# Nanobody variants against ribosomal protein bS16

The target is small ribosomal subunit protein bS16 from Acidimicrobiales: MSVKLRLVRMGKKKRPTYRVIAADARSPRDGRFIEVLGTYNPVTKVVVEADGTGPSSPADIKIDSEKALKWLRQGAQPTERVRKLLEISGTWDQFKGGSN

The starting nanobody, numbered sequentially along its chain: QVQLVESGGGMVQPGGSLRLSCAASGFPMEYENMSWVRRAPGKGPEWVSFIDFLSLVILYADSVKGRFTISRDNAKNTLYLQMNSLKPEDTALYYCARIGVFSGSKDYWGQGTQVTVSS

Predicted starting complex, target first:
């Protein structure tokens, strides 16, 4: 079984959110998936002062490293976008440090 | 060493178009969320558009939706705002902003480029 790690869009049009999932590579994009590995909320707050004094917050990225590492070590292939999320969360470094 | 330099502003007639550019240096733009913000005379800042670092989420303020298009060219480390069907109400100083993605990444602002829409 070939497994991909990919994003699935959730949430509302103005506030889209994403799940990071493990899915069979042969499954349709909107088909069933095996497991949820995390969430990605690209916009948590946008409040802007042009002179830099307004509040801001980072994107909300939550990765279950134990679940993600399990799939990566079994040969699951992340999309480029999921790989960037794994890099930012530190999970990719854990995977690379434990295997080649 | 982080710098954001906006350009492409100027005077244009109502109904005209302008393309703003924001040249980023000192960081790889491909790992950062980016926004355009404007400040009209006598008014506070108004958020205009947002694009996340994965280019999955692109958002616009209702006042510009359908007329403005945000884009990024990560190879050139440059953010763009294509502004079509410009109105006098779009007259403002336009800023490029980096919205930090990581804890510890700071937001940065450019100096702005002036857009003036008038006959």
């Amino acid at each position: 079984m070939s497994v991909k790690l990919r994003l699935v869009r959730m949430g509302k049009k103005k506030r889209p959110t994403y799940r990071v999932i493990a899915a069979d590579a042969r499954s349709p994009r909107d088909g069933r998936f095996i497991e949820v590995l995390g969430t990605y909320n690209p916009v948590t707050k946008v409040v802007v002062e042009a002179d830099g004094t307004g509040p801001s917050s980072p994107a909300d990225i939550k990765i279950d490293s134990e679940k993600a590492l399990k799939w990566l070590r079994q040969g699951a292939q992340p999309t480029e976008r999921v790989r960037k999320l794994l890099e930012i969360s530190g999970t990719w470094d854990q995977f690379k440090g434990g295997s080649n | 060493q982080v710098q954001l330099v906006e350009s492409g502003g100027g005077m244009v007639q109502p109904g005209g178009s302008l393309r703003l550019s924001c040249a980023a240096s000192g960081f790889p733009m491909e790992y950062e969320n980016m926004s355009w913000v404007r400040r009209a005379p006598g008014k506070g800042p108004e958020w205009v558009s947002f694009i996340d670092f994965l280019s999955l989420v692109i958002l616009y303020a209702d006042s510009v939706k359908g007329r403005f298009t945000i884009s990024r060219d990560n190879a050139k480390n440059t953010l763009y705002l294509q502004m079509n069907s410009l109105k006098p109400e779009d007259t403002a100083l336009y800023y490029c902003a980096r919205i930090g993605v990581f804890s510890g990444s700071k937001d940065y602002w450019g100096q702005g480029t002036q857009v003036t829409v008038s006959s």

All structures and outcomes here come from computer prediction rather than measurement.

## CDR2 and its neighbouring loops

Q: Would I regret ordering the starting nanobody with Ser55Arg and Leu56Phe in CDR2?

A: Probably; predicted binding gets worse. Originally, Leu56 rests against target Tyr18 and Arg81, while Ser55 grazes that arginine. The variant cannot be placed reliably, so charge repulsion and crowding by the new ring are only possible explanations.

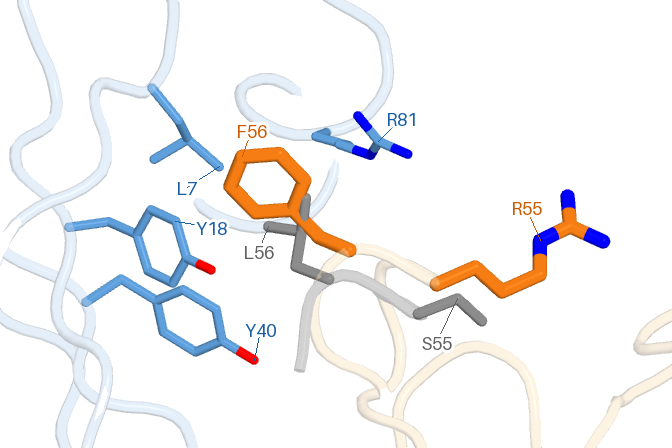
Leu56Phe and Ser55Arg near target Tyr18, Tyr40 and Arg81, with old side chains gray, new ones orange and target residues blue. Throughout, dashed lines are the polar contacts of just the one model drawn; the description keeps to bonds found in a majority of the models.

Q: Are Tyr31His in CDR1 and Leu56Asn deleterious to binding?

A: Yes, severely so in the prediction. Tyr31 only brushes target Lys84 and Glu87, whereas Leu56 supplies nonpolar contact that a polar amide may replace poorly. No dependable complex emerges to show which edit matters.

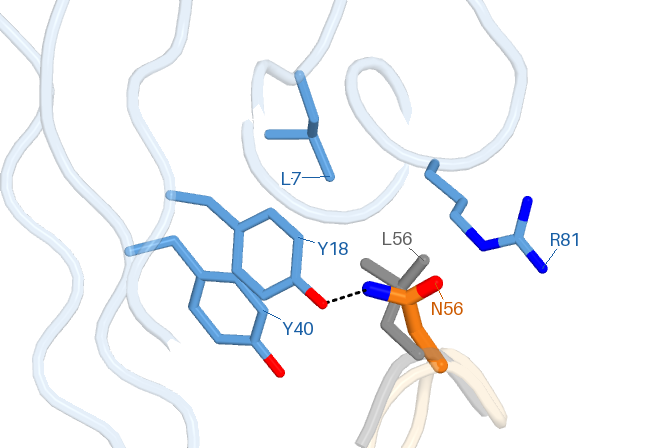
Leu56Asn beside target Tyr18, Tyr40 and Arg81.

Q: Does binding rise after Phe50Val and Phe53Tyr in CDR2?

A: No, it is predicted to fall sharply. Phe50 covers target Val43, and Phe53 nestles among target Tyr40, Leu85 and Ile88. The variant's placement is uncertain, but valine shortens one contact's reach, and tyrosine may bury a hydroxyl in greasy surroundings.

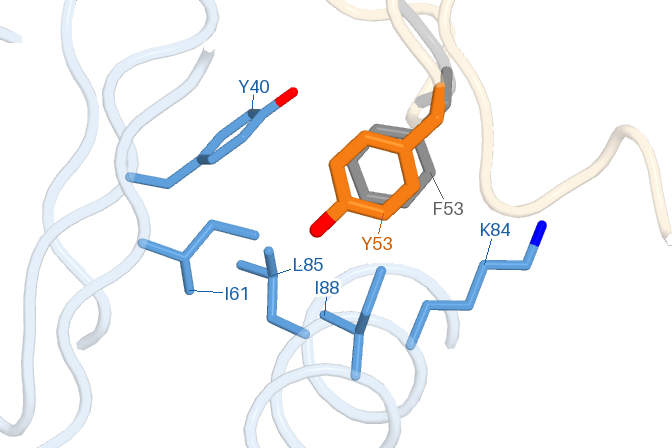
Phe53Tyr among target Tyr40, Leu85 and Ile88.

Q: Could you tell me whether Pro28Gly in CDR1 with Val57Thr in CDR2 is expected to keep, gain or lose binding?

A: It is likely to keep it. Position 28 makes no lasting contact either way. Threonine, shaped like valine, preserves the contacts with target Pro16 and Pro42 and adds a hydrogen bond to target Tyr18. Framework Trp109 also meets target Thr53. With no clear gain, the starting design remains the current lead.

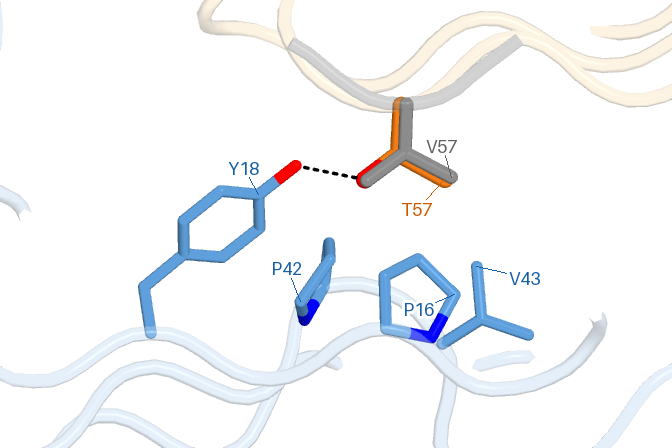
Val57Thr beside target Pro16, Tyr18 and Pro42.

Q: Would I regret ordering Asn33Ile in CDR1 with Leu54Val in CDR2?

A: Probably; modelled binding gets far worse. Asn33 hydrogen-bonds to the backbone of target Pro42, and Leu54 fits among target Tyr40, Arg81, Lys84 and Leu85. The new arrangement is unresolved, but isoleucine's side chain cannot make that bond, and valine may underfill the pocket.

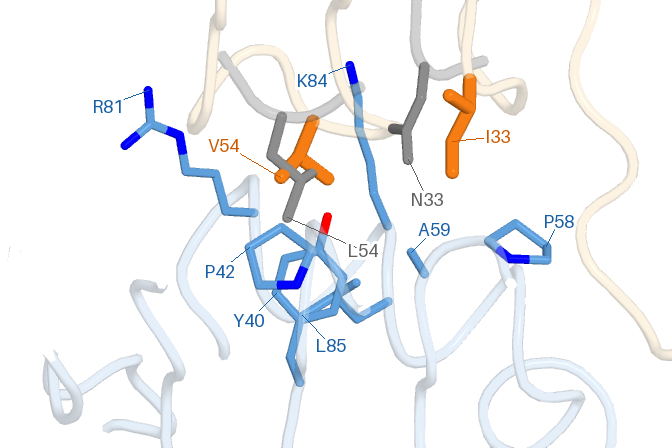
Leu54Val and Asn33Ile with target Tyr40, Pro42, Arg81 and Leu85.

Q: Is Leu54Trp with Val101Tyr in CDR3 deleterious to binding?

A: Yes, the predicted loss is large. Val101 initially skims target Pro58, Ala59, Ile61 and Ile88. Both replacements add bulk, and tryptophan may overfill the space Leu54 occupies, though there is no trustworthy complex to check.

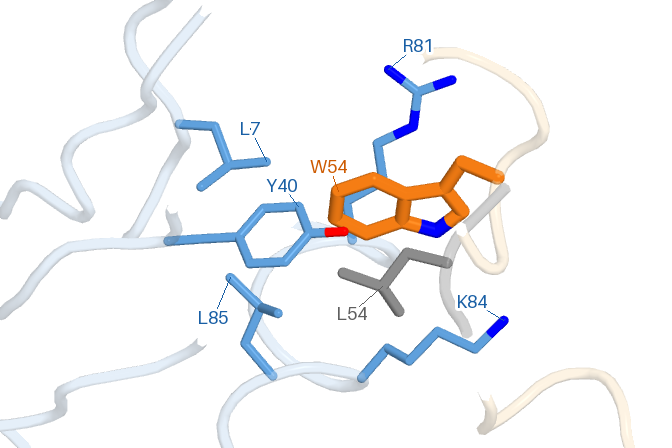
Leu54Trp among target Tyr40, Arg81, Lys84 and Leu85.

## CDR3 and the adjoining CDR2 surface

Q: Does binding rise after Leu56Ile in CDR2 and Gly100Asp in CDR3?

A: Yes, predicted binding rises, and this variant becomes the current lead. Ile56 keeps leucine's contacts with target Tyr18 and Arg81 and adds target Tyr40. Gly100 lightly touches target residues 57 to 59, while Asp100 has no steady partner. Elsewhere, Phe53 reaches target Lys84, Lys106 and Trp109 settle against target Thr53, and Val57 leaves target Pro16. The gain may reflect this wider adjustment, and neither edit can be credited alone.

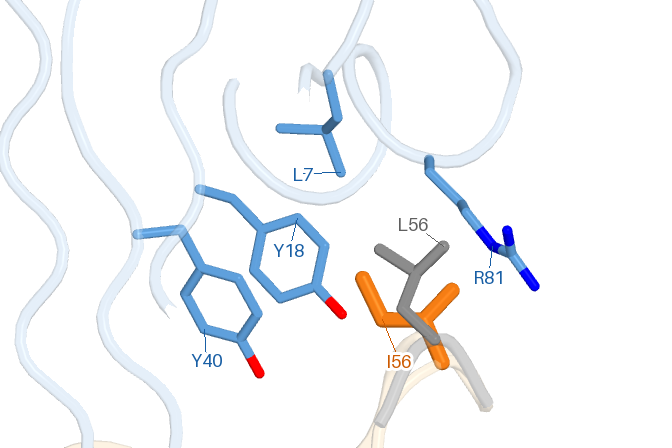
Leu56Ile beside target Tyr18, Tyr40 and Arg81.

Q: Should I expect Phe102His with Lys106Tyr, both in CDR3, to keep, gain or lose binding?

A: Expect it to lose binding. Phe102 touches target Ile61 and Ile88, but the more polar histidine holds only the latter. Lys106 hydrogen-bonds to target Thr53 and the Gly54 backbone. Tyr106 instead lies along target residues 53 to 56, bonding to the backbone at Thr53 and Pro55, yet this broader contact brings no net benefit.

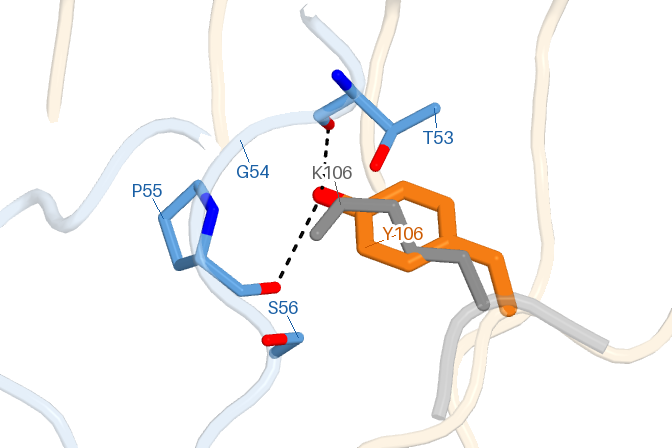
Lys106Tyr along the target loop from Thr53 to Ser56.

Q: Would I regret ordering Lys106Tyr with Phe102Tyr instead?

A: Probably; computed binding is again worse than the current lead's. Tyr102 retains both target isoleucines and adds a hydrogen bond to the backbone of target Ile88, while Tyr106 sits as before. The shared loss of the flexible, charged Lys106 is a plausible cause, though it is not tested alone.

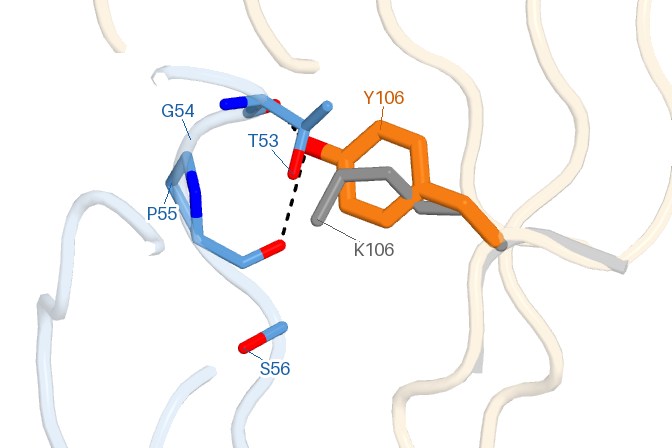
Lys106Tyr with target Thr53, Gly54, Pro55 and Ser56.

Q: Are Phe50Arg and Val101Ala deleterious to binding?

A: Yes, they are predicted to be strongly deleterious. In the current lead, Val101 leans on target Ile88 and forms a backbone hydrogen bond with target Ala59. Alanine offers less nonpolar surface, and arginine brings charge to where Phe50 meets target Val43. Either could matter, as the variant finds no convincing position.

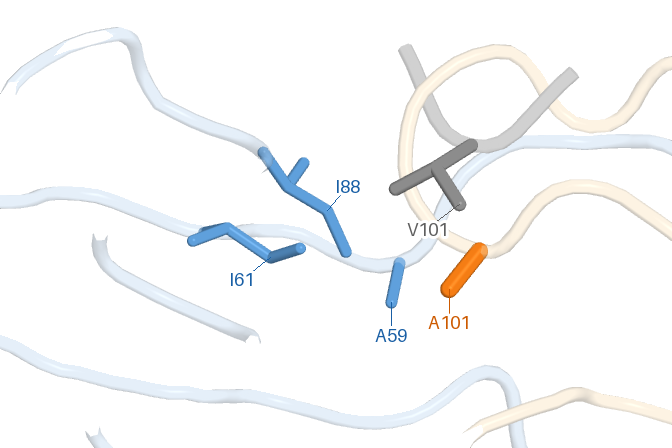
Val101Ala near target Ala59, Ile61 and Ile88.

Q: Does binding rise after Phe50Val and Val101Tyr?

A: No, it falls in the prediction. Position 50 shifts from target Val43 to Val46. Tyr101 rests on target Ala59 and Ile61, giving up valine's backbone bond and its contact with target Ile88. Binder Tyr31, Asn33 and Val37 gain contacts while Ile56, Phe102 and Trp109 lose some, suggesting a shifted, less favorable fit.

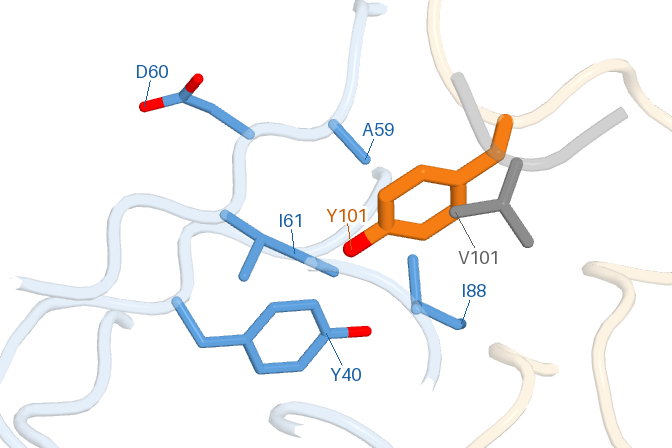
Val101Tyr near target Ala59, Ile61 and Ile88.

Q: May I ask whether Ser55Asp in CDR2 with Gly104Thr in CDR3 is expected to keep, gain or lose binding?

A: It is expected to lose a great deal. Position 55 grazes target Arg81 either way. Thr104 lacks glycine's faint contact with target residues 56 to 58, and Trp109 leaves target Thr53. These small changes do not explain so large a drop.

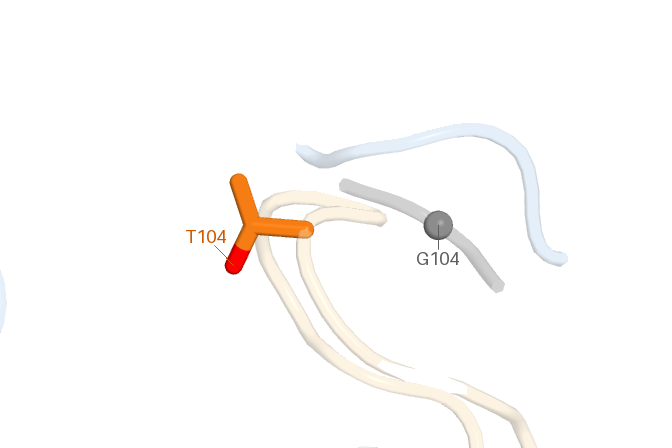
Gly104Thr, with the old binder laid onto the new pose and no target residue close enough to draw.

Q: Would I regret ordering Val57Leu in CDR2 with Tyr108Trp in CDR3?

A: No, predicted binding improves, and both edits join the current lead. Val57 touches only target Pro42, whereas the longer leucine spans target Pro16, Pro42 and Val43. Position 108 has no steady contact before or after, and Ile56 loses target Tyr40. Fuller coverage of the nonpolar patch is a reasonable explanation, though Trp108 could contribute indirectly.

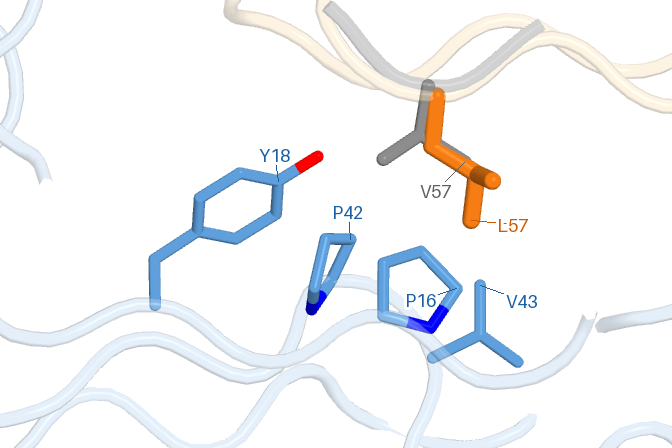
Val57Leu beside target Pro16, Pro42 and Val43.

Q: Are Val101Gly and Lys106Gln deleterious to binding?

A: Yes, modelled binding drops steeply. Gly101 merely brushes target Pro58, losing the hold on target Ala59 and Ile88, perhaps because glycine loosens the loop. Gln106 stays against target Thr53 and bonds to its backbone, but lacks lysine's further bonds to target Thr53 and Gly54. Glu30 also loses packing against target Lys84, and new contacts from binder Tyr31 and Pro45 do not compensate.

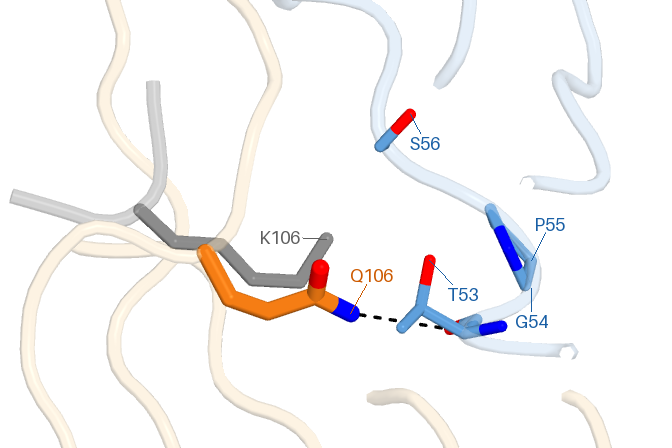
Lys106Gln beside the target loop from Thr53 to Ser56.

## Around target Tyr40 and the nearby helix

Q: Does binding rise after Ile56Leu in CDR2 and Ile99Met in CDR3?

A: Yes, computed binding rises, making this the current lead. The restored Leu56 keeps target Tyr18 and Arg81 and regains target Tyr40. Position 99 only skims target Pro55 and Ser56 with either side chain. Since swaps in both directions at position 56 accompany gains, the partner edits or the surroundings may matter more than the choice between leucine and isoleucine.

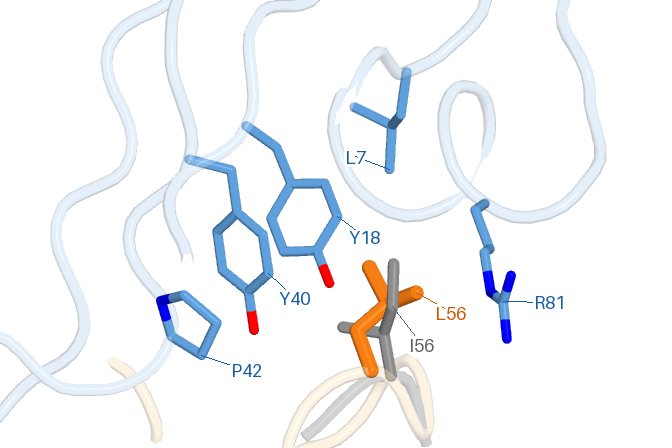
Ile56Leu beside target Tyr18, Tyr40 and Arg81.

Q: Is Leu54Asp with Val101Ile expected to keep, gain or lose binding?

A: A heavy loss is expected. Val101Ile modestly enlarges the side chain beside target Ile88. Aspartate might seem suited to target Arg81 and Lys84, but Leu54 also lies against target Tyr40 and Leu85, where burying a charge is probably costly. The new contacts cannot be assigned reliably.

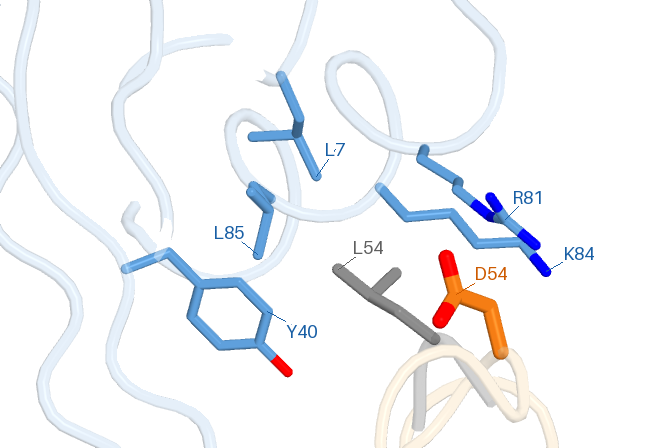
Leu54Asp among target Tyr40, Arg81, Lys84 and Leu85.

Q: Would I regret ordering Phe53Asp in CDR2 with Ser103Asp in CDR3?

A: Probably; predicted binding gets much worse. Phe53 now contacts target Tyr40, Ile61, Lys84, Leu85 and Ile88, while Ser103 just grazes target Ser56 and Pro58. The variant's position is uncertain, but trading a well-enclosed ring for a small acid seems the likelier cause.

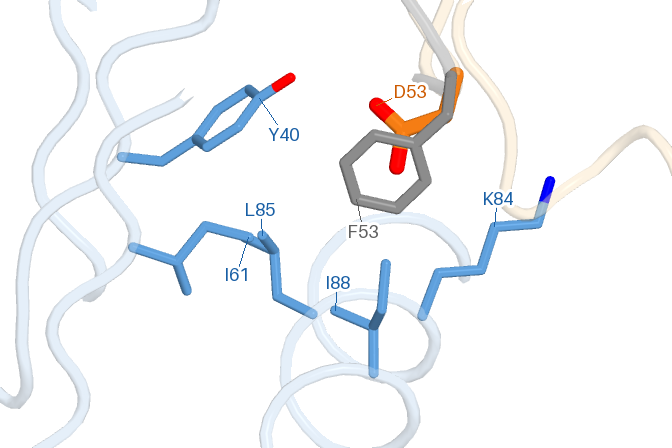
Phe53Asp, with the variant laid onto the earlier design's pose, near target Tyr40, Ile61, Leu85 and Ile88.

Q: Are Phe53Leu and Ile58Thr, both in CDR2, deleterious to binding?

A: Yes, modelled binding is weaker. Of the ring's partners, Leu53 keeps only target Tyr40 and Ile88, and position 58 has no lasting contact either way. Binder Leu56, Val101 and Phe102 also lose contacts, suggesting that the ring helps seat its neighbours.

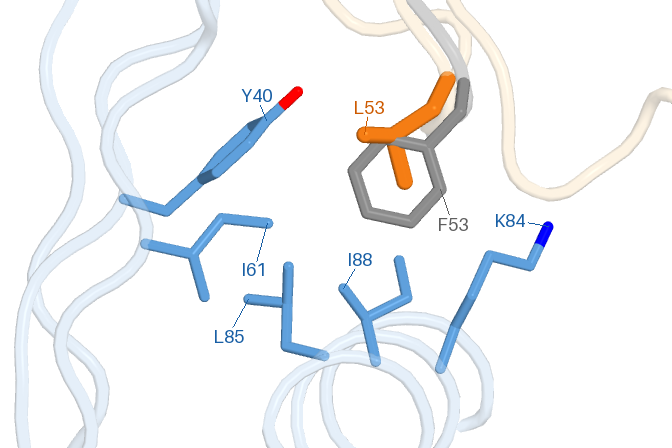
Phe53Leu among target Tyr40, Ile61, Leu85 and Ile88.

## The whole interface

The best design carries Val57Leu, Ile99Met, Gly100Asp and Tyr108Trp, and is predicted to bind far better than the start, with a confidently modelled interface: QVQLVESGGGMVQPGGSLRLSCAASGFPMEYENMSWVRRAPGKGPEWVSFIDFLSLLILYADSVKGRFTISRDNAKNTLYLQMNSLKPEDTALYYCARMDVFSGSKDWWGQGTQVTVSS

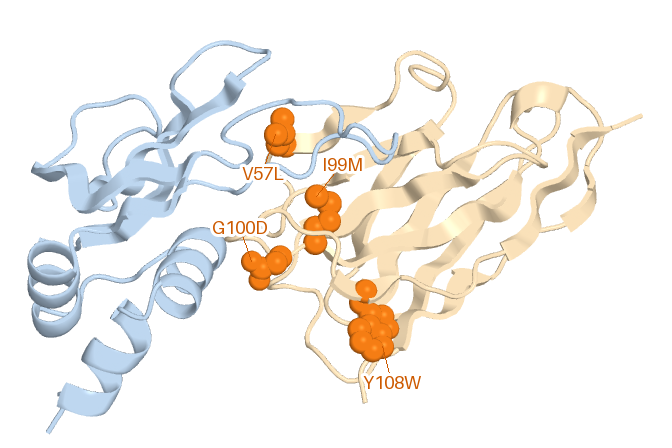
The final complex, with the target pale blue, the binder pale orange and side chains that differ from the start as orange spheres.

The predictions favor a nonpolar CDR2 core. Phe53 and Leu54 sit between target Tyr40 and the helix bearing Lys84, Leu85 and Ile88. Beside them, leucine or isoleucine suits position 56, Leu57 covers target Pro16, Pro42 and Val43, and Phe50 also meets that valine. In CDR3, the preference is for Val101 and Phe102 against target Ile88, with Lys106 and Gly104 along the target loop from Thr53 to Ser56, which framework Pro45, Trp47 and Trp109 also touch. Polar links complete the site: binder Glu30 forms a salt bridge with target Lys84, and binder Tyr31 and Asp52 hydrogen-bond to target Glu87 and Tyr40, respectively.

Because the edits come in pairs, single-position preferences remain inferences. With that caution, the predictions favor avoiding charge at binder positions 50, 53, 54 and 55, changes of size at 53, 54 and 101, polar or aromatic residues at 56, and replacement of Lys106.